Designing a small binder for the phosphomevalonate dehydratase small subunit

How does a small protein hold on to a greasy patch with polar edges? This site on the phosphomevalonate dehydratase small subunit offers helices bearing aliphatic side chains and tyrosines, bordered by hydroxyl groups, open backbone and arginines. A binder has to cover the nonpolar surface without denying the polar groups their partners.

Target sequence: MQGRGISRGRGTGELLVSPEPISFLSGVDPETGVVVEHDHPLEGQSVTGKVLVFPYGKGSTVGSYVIYALKQNGVAPAAIINQEAEPIIAVGAIIAGIPMVDRLPPEFYKLSPGRKVTVNGDTGEVCLDGETG

Starting binder: SREERLRRLRRRLKELLRRGDYERFLETLEEEAVRAREEGSMSDESFREFQEFQSRVRELDLEEYGGLSREEFIEALTEINFDLLERLRRRRQ

Every structure here is computed, and every outcome is a model's judgment of the interface rather than a laboratory measurement. Each trial mutates the best design so far, called the reference, and is compared with it.

1. What does Ile80Val do in the binder's fourth helix? Prediction: the calculation is indifferent, and the reference stays. Isoleucine rests against target Ser64, Ile88 and Val91, whereas valine meets Ser64 and Tyr65. A smaller branched, nonpolar side chain apparently serves about as well.

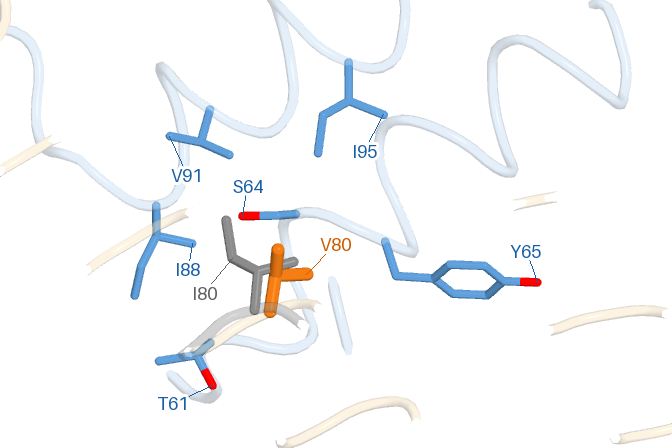
Ile80Val near target Ser64, Tyr65, Ile88 and Val91, with the old side chain gray, the new one orange and target residues blue. Throughout, dashed lines are the polar contacts of just the one model drawn; the text counts only contacts that most of the models share.

2. How do Gly66Arg, in the binder's loop, and Phe73His, in helix 4, fare together? Prediction: the calculation strongly disfavors them. The glycine only grazes the target, while the arginine brings positive charge close to target Arg8. Histidine gives up the phenylalanine's contact with target Val91. Repulsion and lost packing are both plausible costs, and this trial cannot separate them.

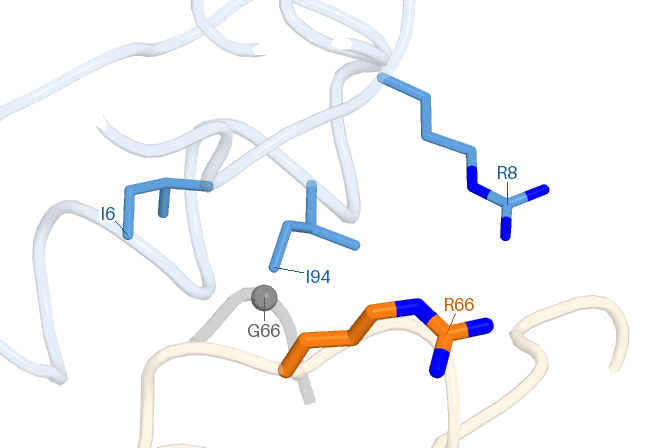
Gly66Arg beside target Ile6, Arg8 and Ile94.

3. What follows from Glu52Ile and Phe53Met in helix 3? Prediction: the pair is disfavored. Binder position 52 stays at the fringe with either residue. Phe53 lies against target Tyr65, Tyr68 and Ile95, and methionine lets go of Tyr65. Losing the ring may matter, though either mutation could be responsible.

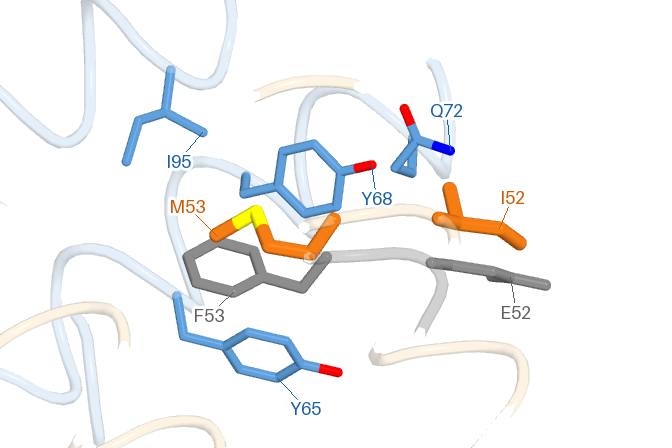
Glu52Ile and Phe53Met with target Tyr65, Tyr68, Gln72 and Ile95.

4. What happens with Leu60Gly in the loop? Prediction: it is heavily disfavored. Leucine covers target Ile94 and Ile95, while glycine makes no lasting contact. Binder Arg56 also loses its hydrogen bond to the backbone of target Ile94. The leucine probably both buries nonpolar surface and steadies the loop.

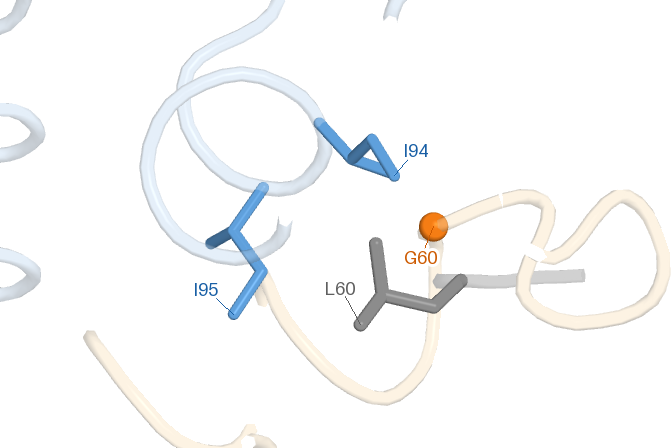
Leu60Gly next to target Ile94 and Ile95.

5. How does the calculation treat Ile80Asn? Prediction: it disfavors the mutation. Asparagine keeps target Ser64 and gains a hydrogen bond to the backbone of Thr61, but leaves Ile88 and Val91. Valine leaves those too without penalty, so the likelier trouble is a polar amide in largely nonpolar surroundings.

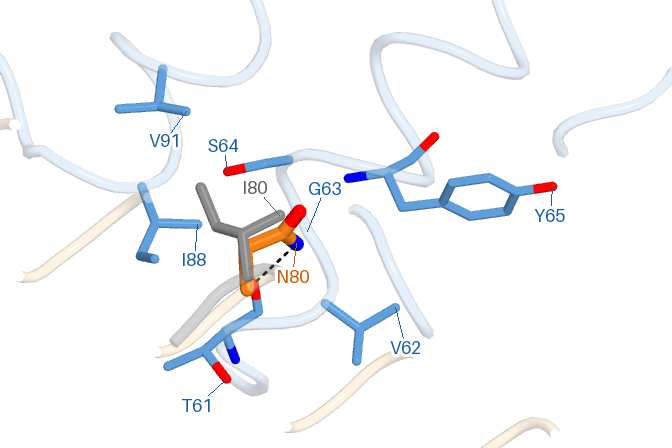
Ile80Asn among target Thr61, Ser64, Ile88 and Val91.

6. What about Glu64Asp in the loop? Prediction: it is favored and becomes the reference. Both acids form a salt bridge with target Arg8, and here aspartate also nestles against that arginine. With one methylene fewer, it may hold the charge pair more snugly and with less flexibility.

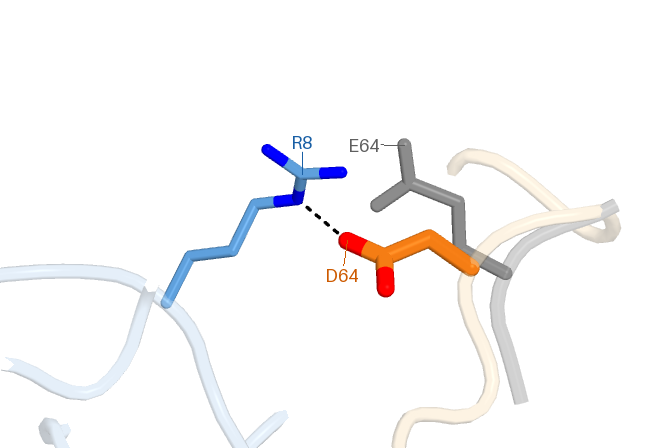
Glu64Asp facing target Arg8.

7. What comes of Tyr65Thr in the loop with Leu88Phe in helix 4? Prediction: the calculation favors the pair, and both join Asp64 in the reference. Binder position 65 only brushes target Ile94, before and after. Leu88 has no consistent partner, but phenylalanine reaches target Tyr65. That new aromatic contact is a reasonable explanation, although neither mutation is tested alone.

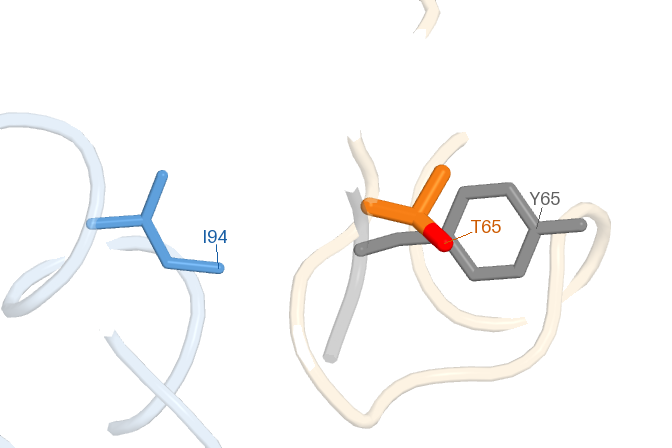
Tyr65Thr near target Ile94.

8. Where do Phe53Trp and Glu72His, the latter in helix 4, lead? Prediction: they are strongly disfavored. Tryptophan keeps the phenylalanine's partners and adds target Ser64, while histidine loosens the glutamate's contact with target Pro87. Binder Leu68 also leaves Pro87, and binder Ala76 leaves target Val91. The larger ring might shift the binder, but the histidine could equally be the cause.

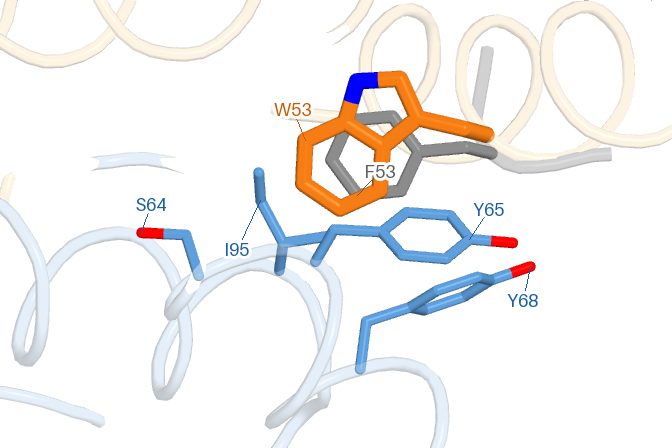
Phe53Trp with target Ser64, Tyr65, Tyr68 and Ile95.

9. What is the effect of Asp64Glu with Ile80Leu? Prediction: the combination is disfavored. The salt bridge to target Arg8 fades to a glancing contact. Leucine, like valine, trades target Ile88 and Val91 for Tyr65. Undoing the favored aspartate could explain the result, so leucine's own effect remains uncertain.

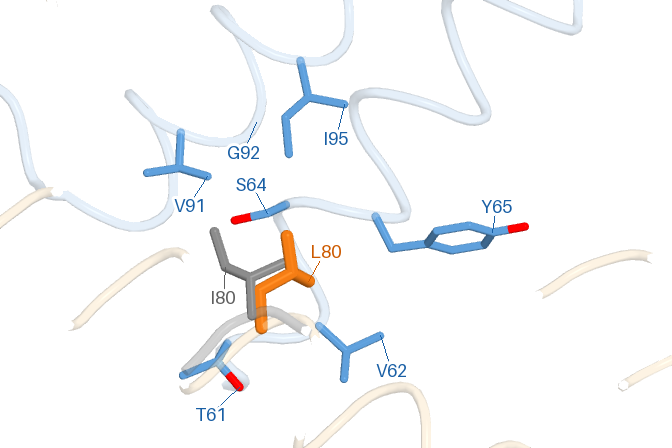
Ile80Leu among target Ser64, Tyr65, Val91 and Ile95.

10. How does Phe53Glu fare? Prediction: the calculation disfavors it by a wide margin. Glutamate holds none of the ring's contacts with target Tyr65, Tyr68 and Ile95. The pose shifts, and binder Arg56 loses both its packing and its backbone hydrogen bond at target Ile95. A carboxylate presumably prefers water to this nonpolar patch.

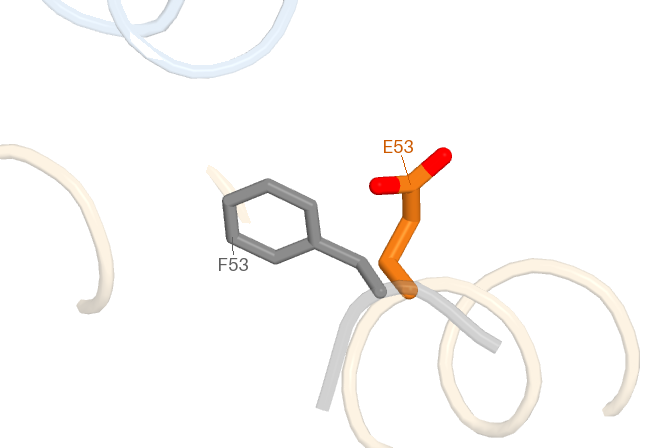
Phe53Glu, with the old binder laid onto the new pose and no target residue near enough to be drawn.

11. What does Phe73Val do? Prediction: it is strongly disfavored. Phenylalanine presses on target Val91, which valine scarcely reaches. Binder Leu77 picks up a contact there, but binder Arg56 stops packing against target Ile95. Nonpolar character alone seems insufficient, and the position probably needs bulk as well.

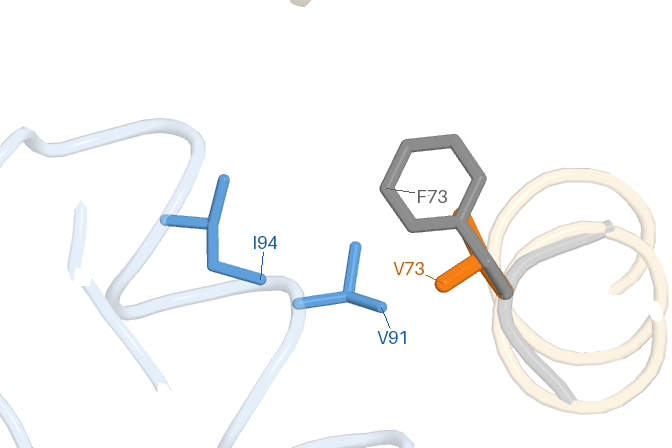
Phe73Val beside target Val91 and Ile94.

12. And Glu72Lys? Prediction: the calculation disfavors it. Glutamate lies against target Pro87, while lysine, like histidine, hardly meets it. The lost packing may be the cost. No salt bridge with the target is broken, so the contacts leave the role of charge unexplained.

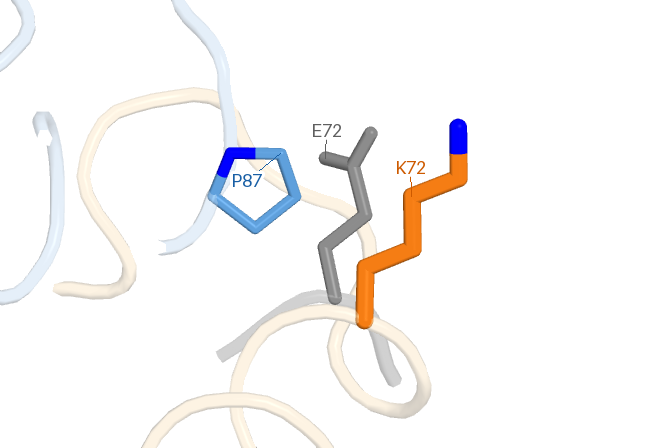
Glu72Lys near target Pro87.

13. What happens with Phe53Ile? Prediction: it is heavily disfavored. Isoleucine keeps target Tyr65 and Tyr68 but misses Ile95. Since it is also hydrophobic, shape is the likely issue: a flat ring can span a patch that a short, branched chain cannot.

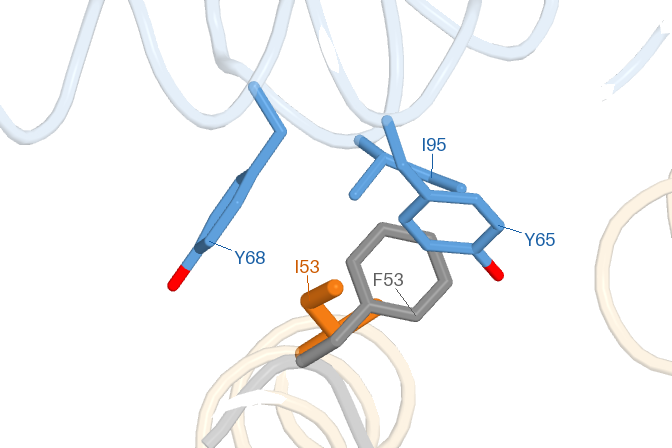
Phe53Ile with target Tyr65, Tyr68 and Ile95.

14. How does Gly67Asp work out in the loop? Prediction: the calculation strongly disfavors it. The glycine's backbone hydrogen-bonds to target Arg4 and to the backbone of target Ile6. Aspartate loses these bonds, instead lying against Arg4 and forming a salt bridge. Glycine's small size and conformational freedom probably allow a close approach to the strand, which the charge pair does not make up for.

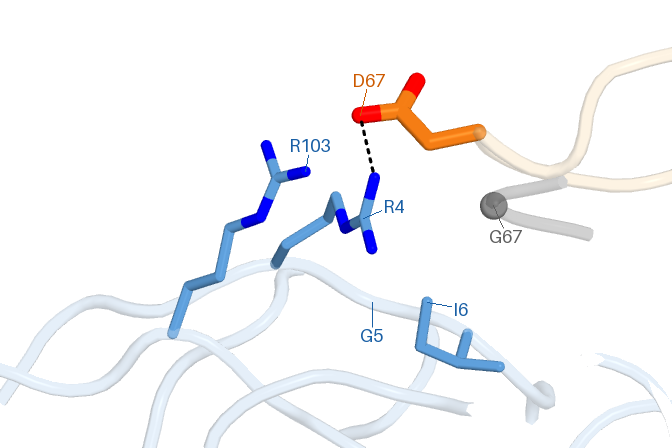
Gly67Asp alongside target Arg4, Gly5, Ile6 and Arg103.

15. What results from Glu72Lys with Arg87Ile in helix 4? Prediction: the pair is strongly disfavored. Lysine again slips off target Pro87. Binder Arg87 lies across target Leu25 and Val62, and isoleucine retains only Val62. Because Glu72Lys alone costs less, isoleucine seems to add a penalty, at least in this pairing.

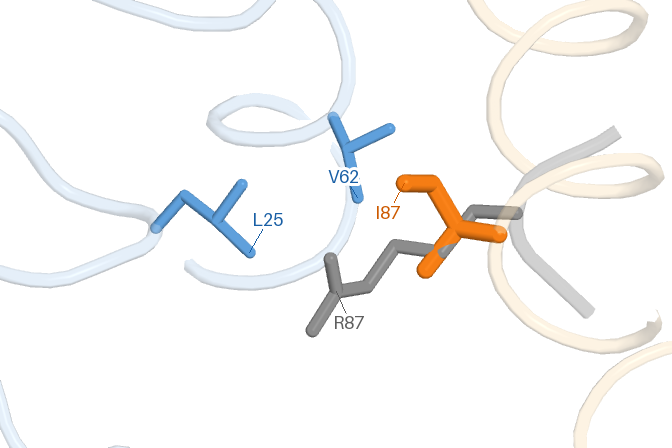
Arg87Ile near target Leu25 and Val62.

16. What do Phe53Met and Val57Trp do together in helix 3? Prediction: they are disfavored by a large margin. Methionine holds only target Tyr65. Tryptophan settles on target Ile95, which valine merely skims, but binder Arg56 loses its hold there. The bulky newcomer may crowd its neighbors, though its effect cannot be separated from the loss of Phe53.

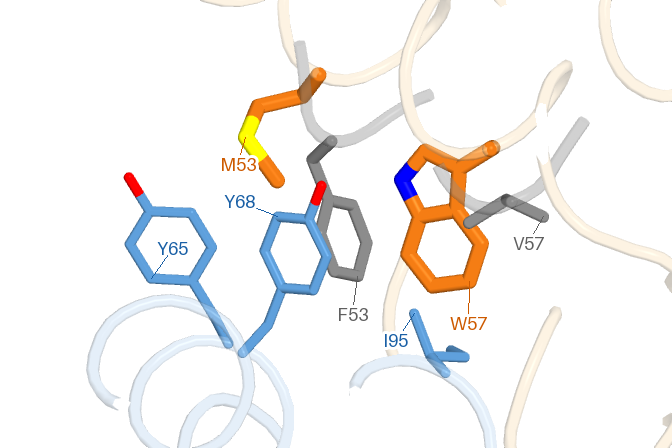
Phe53Met and Val57Trp with target Tyr65, Tyr68 and Ile95.

17. What about Arg87Lys? Prediction: it is neither favored nor disfavored, and the reference stays. Lysine keeps target Val62 and loses Leu25, and binder Gly67 loses its hydrogen bond to target Arg4. Since isoleucine also loses Leu25, that contact hardly explains their different outcomes. A long, flexible chain with a positive tip may be what suits this position.

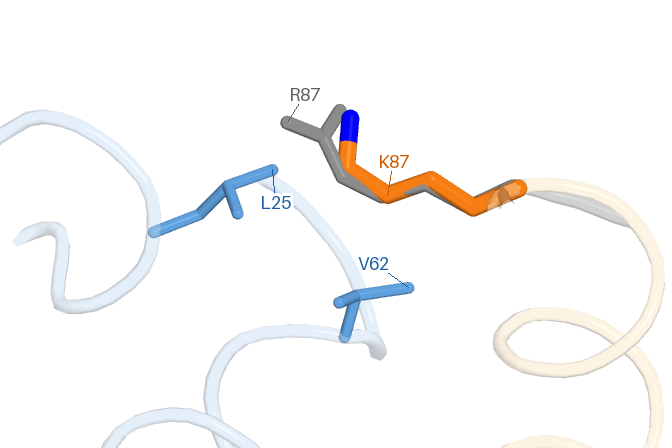
Arg87Lys near target Leu25 and Val62.

The best design is the one from trial 7, carrying Glu64Asp, Tyr65Thr and Leu88Phe. The calculation strongly favors it over the start and predicts its interface with confidence.

Final binder: SREERLRRLRRRLKELLRRGDYERFLETLEEEAVRAREEGSMSDESFREFQEFQSRVRELDLEDTGGLSREEFIEALTEINFDLLERFRRRRQ

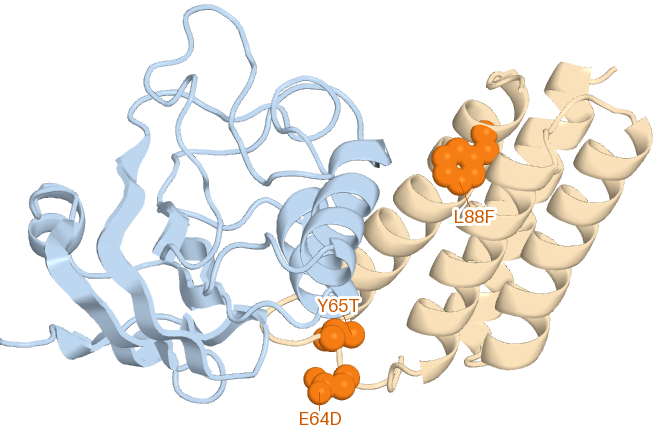
The whole final complex, with the target pale blue, the binder pale orange and the side chains that differ from the start as orange spheres.

So what does this target want? The predictions favor a well-fitted nonpolar core: binder Phe53 across target Tyr65, Tyr68 and Ile95, binder Leu60 on Ile95, and binder Phe73 on Val91. Binder position 80 takes isoleucine or valine. Binder Phe88 adds a ring against target Tyr65, although its benefit is seen only together with Thr65.

At the edges, the predictions favor binder Asp64 opposite target Arg8, binder Gly67 against the strand, binder Glu72 on target Pro87, and arginine or lysine at binder position 87. They weigh against trimming the side chains at binder positions 53, 60 and 73, placing polar groups at 53 or 80, adding a side chain at 67, putting lysine at 72 and, less certainly, bringing positive charge near target Arg8.